Q: The target is the uncharacterized Bacillus subtilis protein YlyA: MNDQLTAIYTELLLMKEELQSRLFEYSCFQVSTSPQAAINQKQKATLIYHIKEELQDVLLALSKIENGTFGYCEETGAPIPLAKLAVLPTARTANDFLYSVQFEKKTLPIWKSTDIEYGQALYE

The starting antibody Fv is: VH: QVQLQESGPGLVKPSQTLSLTCSFSGFSLSTSDYAVGWIRQPSGKGLEWLAHIFRAGITVYNPSLKSRLTISKDTSKNQVSLKITSVTAADTAVYFCARGVPSSGRLDSWGQGTLVTVSS VL: DIQMTQSTSSLSASVGDRVTITCRASQSIRKALNWYQQKPGKAVKLLIYWASRLQSGVPSRFSGSGSGTDYTLTISSLQQEDFATYFCQQYRYTPYTFGQGTKLEIK

Modelled complex:
């Protein structure tokens, strides 16, 4: 295991713990004692949904490292550079770097419509 | 029930290699995302993290000691070993092994520790 | 490396007292912080993880709080078995680092 892959692995483990901790808080503690701090039930359900989705992506990435399949685009089979995966370790395809909100985007045209469902989930 | 036990030589001469073994029970590195870590404590001083090994054979080392450390496992024996080369009096400490829970830094079960003295 | 500072090395207290032990990180560790208890001749015991989560089997008189760089361990009503040395440890970044410890003594 090289140093960069090891750093990605330990980061994914910390992401897992962070997401599990946040999910536990929302599952066990529904509302603060203040009405102003009460989270709208729809907003809470949407947040839980996104946390669960991110957690599944983290678990998949961990599984890939453990079985030796990490670092490859699921669509094409082509390698994804570890430098890119260090920034977005949960990426599954080369196109996932076009939709990340974490980074300044390289300008690439969006020429596939497979992400329409993703855009819908963000606005629901 | 989770148990870990360290074993080591007790006394080591300077410049030699220190070898430690952690024998554990109540969990397996082959079936979960647990890790085993090594921590040391010089007499009257604080704790120093040395290394972790995970079920996939992934190893993480304290960078200040990385050139001298080797951690390895024997999954069939439920054992983890640590080697420290070129020891000096500064390596005299109580050595602990502990189980790491995912995120690598949470050490939820510790052994009793074993004292290693480097004669000077 | 992230330096963990426990500003008090020794603290005297009586049974029944409320005790607070502090820990400061040299940079934000975003709640990736554990508290451990060490007694002579005994295995080190994890008390609190993720800044505030109580480890299974640890009495509820122990609690943790904090975020960013500043963290605390509180013992709400000190018991005789609680006299020990307490360490914080960060696990956000390698190398994982410990505070130097706070010894809690009777009196």

What is the site like?

A: It is helical, with hydrophobic Y9, L13, L14 and F24 among charged residues such as E11, K16, E17, E18 and E66. Binder residues carry HC or LC for heavy or light chain, and unmarked residues are the target's. Numbering is sequential along each chain. All structures and binding effects here are computed, with none measured in a laboratory.

Q: Does HC T59Y + HC S103Q + LC R92M move binding up, down or neither?

A: Down, by prediction. Neither this design nor the start settles into a reliable pose, so contacts cannot explain why. The start remains the running best.

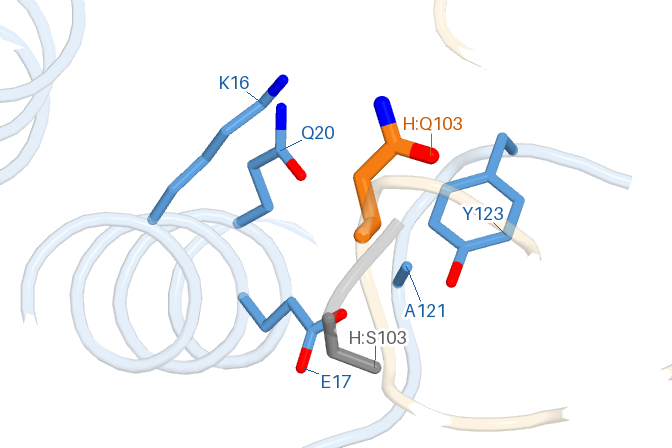
HC S103Q near target K16, E17 and Q20, with the old binder overlaid on the new pose, the old side chain gray, the new orange and target residues blue. Only one of the repeated predictions is pictured each time, with dashes for its possible hydrogen bonds; some don't hold up in repeat predictions, and the text doesn't count them.

Q: Is HC R55H + HC G57D + HC P102N bad news for binding?

A: No, it is predicted good news, and becomes the running best. A pose emerges in which HC H55 grazes E66, HC N102 brushes L13, K16 and Q20, and HC D57 makes no lasting contact. Replacing proline may free the third heavy-chain loop, but no edit is isolated.

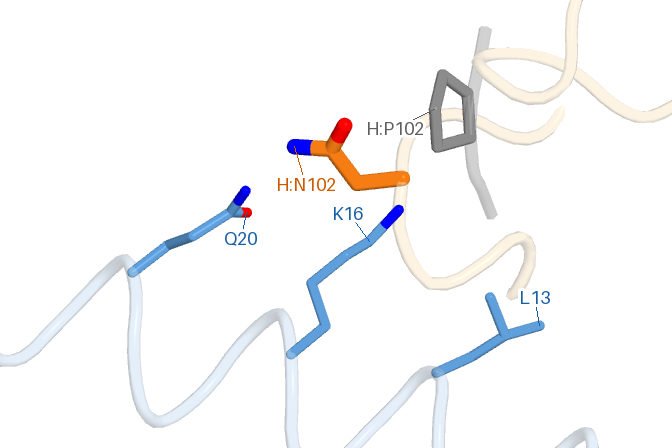
HC P102N beside target L13, K16 and Q20.

Q: Is HC G105V + LC I29V + LC K31S likely to hurt?

A: No, it is expected to help, and all three carry forward. None of these positions steadily touches the target before or after, so the effect may come through loop shape. Elsewhere, HC I58 gains contact with T6, while LC R92 loses a salt bridge to E11.

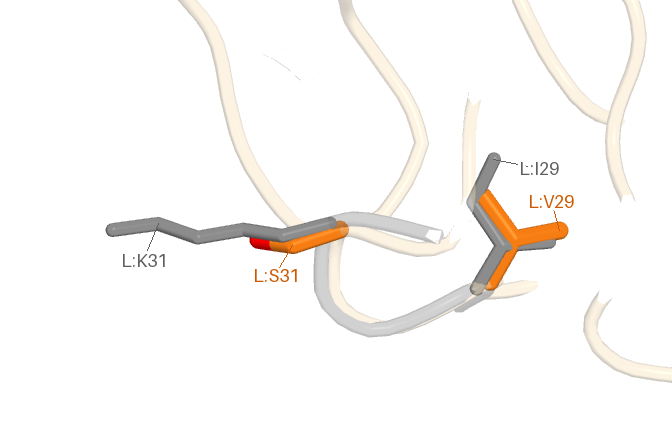
LC K31S and LC I29V, with the old binder overlaid on the new pose and no target residue close enough to draw.

Q: Up, down or flat for HC V101T?

A: Flat, in the model. Neither valine nor its polar lookalike engages the target. Contacts appear elsewhere, including hydrogen bonds from HC S103 to K16 and LC W50 to S21, but the running best stands.

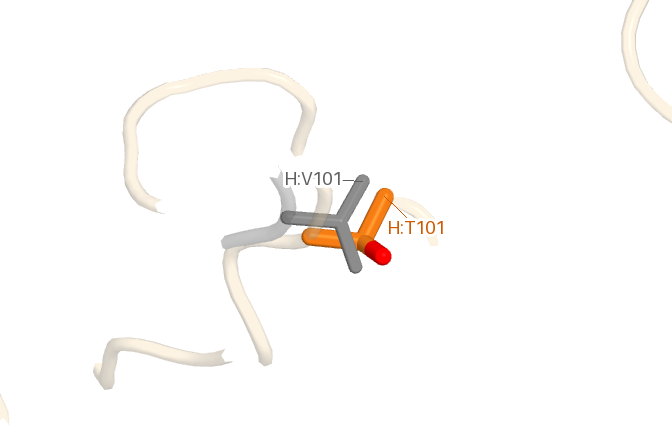
HC V101T, with no target residue in drawing range.

Q: Is HC S30A + HC V60L + HC N102H bad news?

A: Yes, predicted binding falls, so it is dropped. HC position 30 stays out of contact. HC L60 rests against T6 and T10, which valine only grazes, and HC H102 lies against K16 and hydrogen-bonds to it, replacing a backbone bond. HC I58 shifts from T6 to I65 and E66. Larger side chains may displace the binder rather than improve its fit.

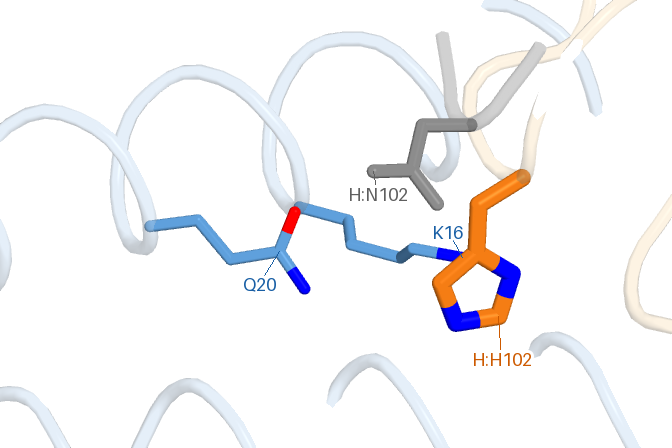
HC N102H beside target K16 and Q20.

Q: Would HC S103R + LC R30H + LC W50H hurt the interaction?

A: Yes, severely by prediction, leaving no dependable pose. In the running best, HC S103 hydrogen-bonds to E17, LC R30 skims E18, and LC W50 covers E17, E18 and S21. Arginine may crowd the serine's space, and histidine offers less surface than tryptophan, but the blame cannot be divided. None is kept.

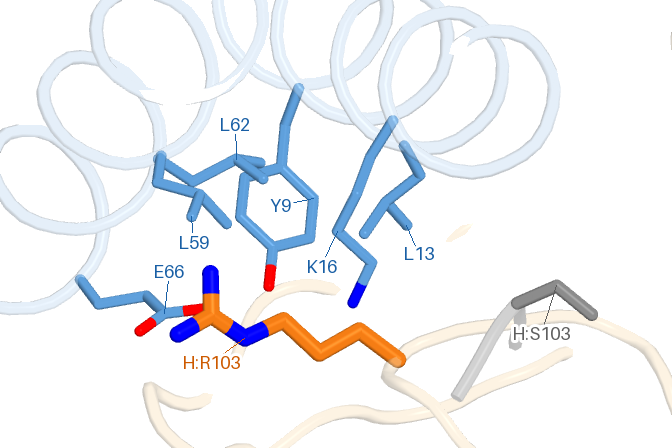
HC S103R near target L13, K16 and E66, with the old binder overlaid on the new pose.

Q: Which way does binding go with HC N102K + LC Y91I + LC R92I?

A: Far down in the model, with no trustworthy pose, so it is discarded. Beforehand, HC N102 makes a backbone hydrogen bond to K16, LC Y91 bonds to E17, and both LC Y91 and LC R92 lean on L14. Isoleucine lacks tyrosine's hydroxyl and lysine may repel K16, so either could contribute.

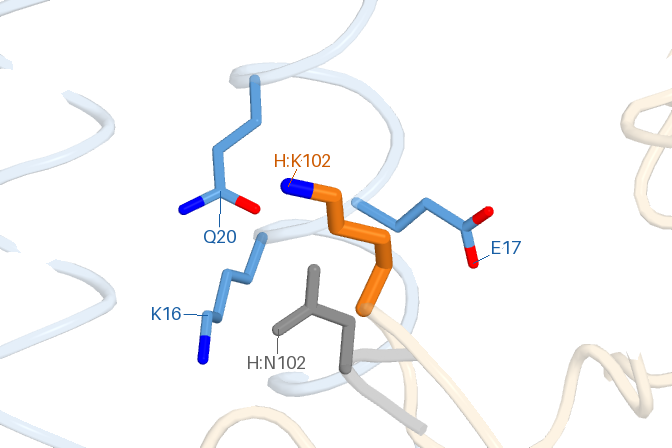
HC N102K beside target K16, E17 and Q20.

Q: Is HC A56L + HC N102D + HC S104P bad news?

A: Neither good nor bad, by prediction. HC L56 adds I65 to alanine's contact with E66, and HC P104 presses on L13 and L14, where serine only brushes L13. HC D102 loses the backbone bond to K16. Gains and losses may cancel, and the running best stays.

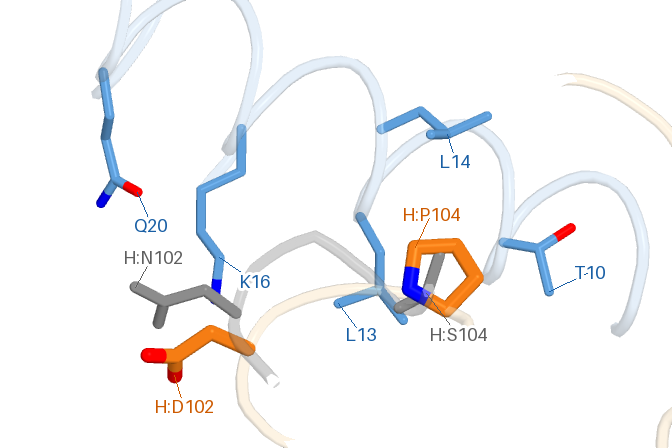
HC N102D and HC S104P near target L13, L14, K16 and Q20.

Q: Is HC H55A + HC S104G + HC R106K likely to hurt?

A: Yes, the predicted loss is large and the pose becomes uncertain, so nothing carries forward. The old contacts explain little: HC H55 has no stable partner, HC S104 grazes L13 and HC R106 grazes E17. Glycine may loosen the loop, and lysine has fewer hydrogen-bonding options than arginine.

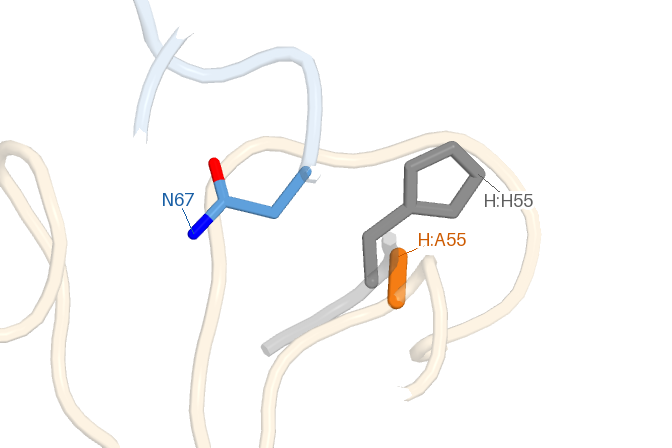
HC H55A near target N67, with the old binder overlaid on the new pose.

Q: Up, down or flat for HC T59K + HC S103Y + LC W50Y?

A: Sharply down, as computed, so it is set aside. HC K59 turns a faint touch on T6 into a backbone hydrogen bond, and LC Y50 keeps tryptophan's partners. HC Y103 gives up serine's bond to E17 and lies against L13, K16 and E66. Bulk there is again a suspect, though not isolated.

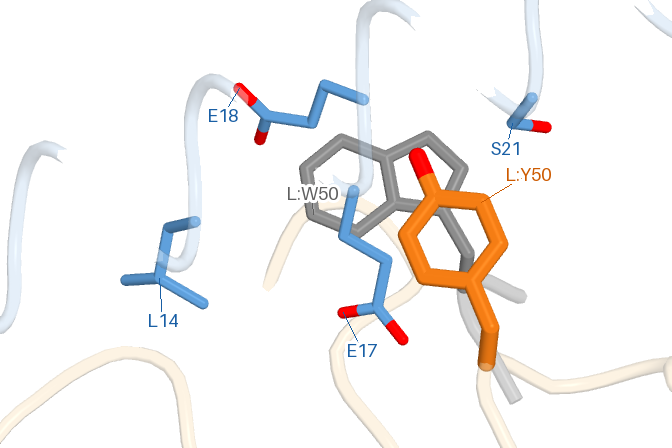
LC W50Y beside target L14, E17, E18 and S21.

Q: Is HC A35S bad news?

A: No, it is predicted to be neutral, and is not kept. Neither side chain holds a target contact. Elsewhere, LC R92 regains its salt bridge to E11, while HC I58 leaves T6 and LC W50 leaves S21.

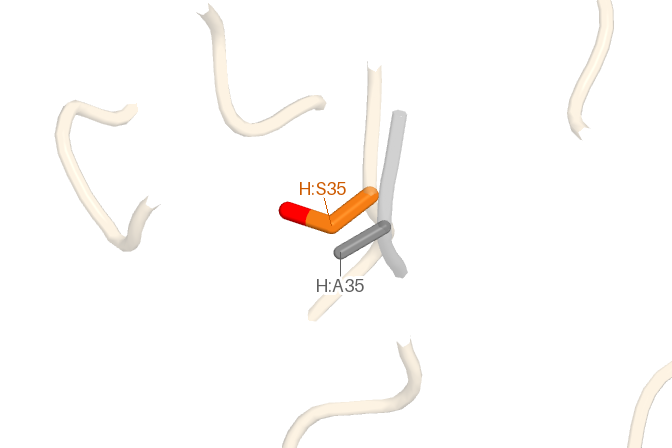
HC A35S, with no target residue in drawing range.

Q: Would HC V60L + HC N102H + LC T94P hurt?

A: Yes, modelled binding weakens, and the running best stays. HC L60 again sits closer against T6 and T10, HC H102 retains the backbone bond to K16, and LC position 94 remains out of contact. However, HC I58 loses T6, HC K66 its salt bridge to D3, and LC Y91 its contact with L14. The two heavy-chain edits now share two setbacks, suggesting at least one fits poorly.

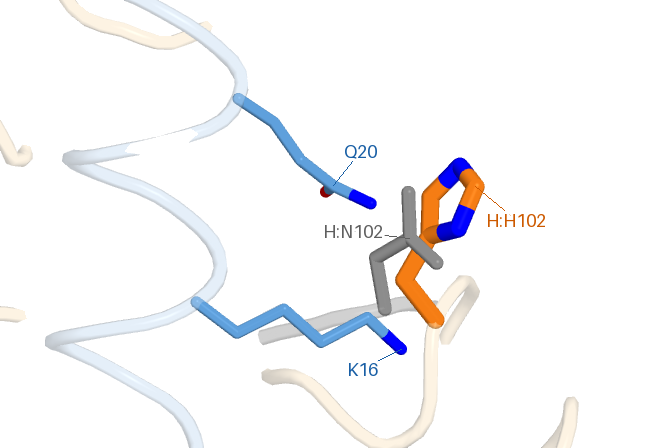
HC N102H near target K16 and Q20.

Q: Which way for HC D57L + HC N102D + LC R30L?

A: Flat by prediction, so it is not adopted. HC position 57 still grazes M1, HC D102 loses the bond to K16, and LC L30 loses a faint contact with E18. New LC R53 contacts, including a salt bridge to E25, may compensate.

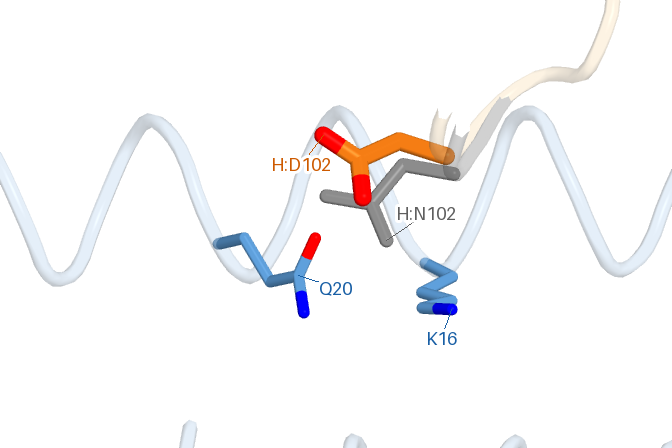
HC N102D beside target K16 and Q20.

Q: Is LC R53N bad news?

A: Neither good nor bad, in the model. Arginine lies against F24, whereas the shorter asparagine hydrogen-bonds to S21, apparently an even trade. The running best keeps arginine.

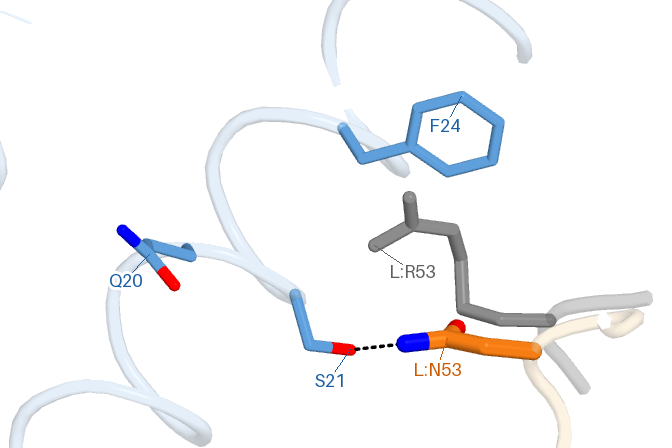
LC R53N beside target Q20, S21 and F24.

Q: Is HC L107Y likely to hurt?

A: No, it is predicted to help, and becomes the running best. Neither residue steadily contacts the target, but HC F54 now meets T10. The larger ring may support the loops from behind.

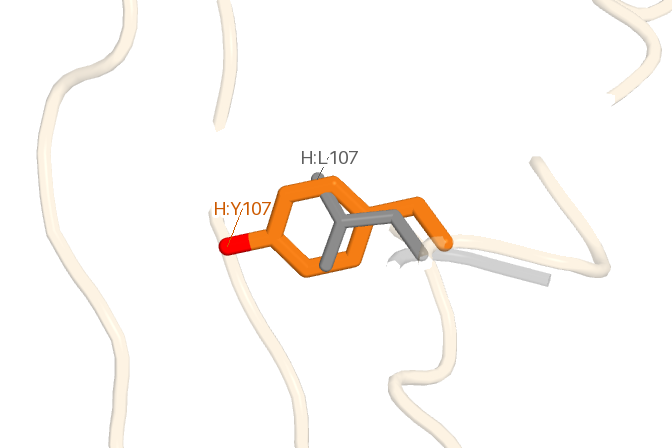
HC L107Y, with no target residue in drawing range.

Q: Which design is best overall?

A: The one carrying HC R55H + HC G57D + HC P102N + HC G105V + HC L107Y + LC I29V + LC K31S. Its predicted binding is far better than the start's, with moderate confidence in the interface: VH: QVQLQESGPGLVKPSQTLSLTCSFSGFSLSTSDYAVGWIRQPSGKGLEWLAHIFHADITVYNPSLKSRLTISKDTSKNQVSLKITSVTAADTAVYFCARGVNSSVRYDSWGQGTLVTVSS VL: DIQMTQSTSSLSASVGDRVTITCRASQSVRSALNWYQQKPGKAVKLLIYWASRLQSGVPSRFSGSGSGTDYTLTISSLQQEDFATYFCQQYRYTPYTFGQGTKLEIK

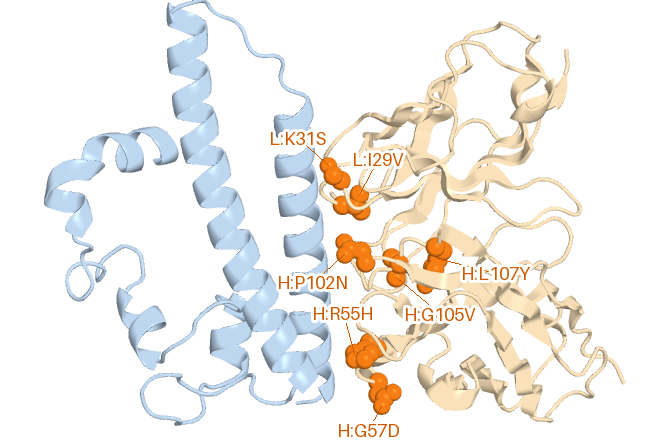
The final complex, with the target pale blue, the binder pale orange and changed side chains as orange spheres.

Q: What does this target want from a binder?

A: The predictions favor aromatic rings along the helical face: HC F54 on Y9, T10 and L13, LC Y91 on L14 and hydrogen-bonded to E17, and LC W50 across E17, E18 and S21. HC I58 adds packing against T6 and Y9, and HC A56 against E66. Positive side chains meet the acids, pairing HC K66 with D3, HC R106 with E17 and LC R92 with E11. The compact, polar HC N102 bonds to K16 and Q20, while LC position 53 accepts arginine or asparagine.

They also favor changes behind the contacts, most clearly tyrosine at HC position 107. They disfavor designs with larger residues at HC position 103, histidine or lysine at HC position 102, or replacements for LC W50, LC Y91 or HC R106, although each of those warnings rests on combined edits.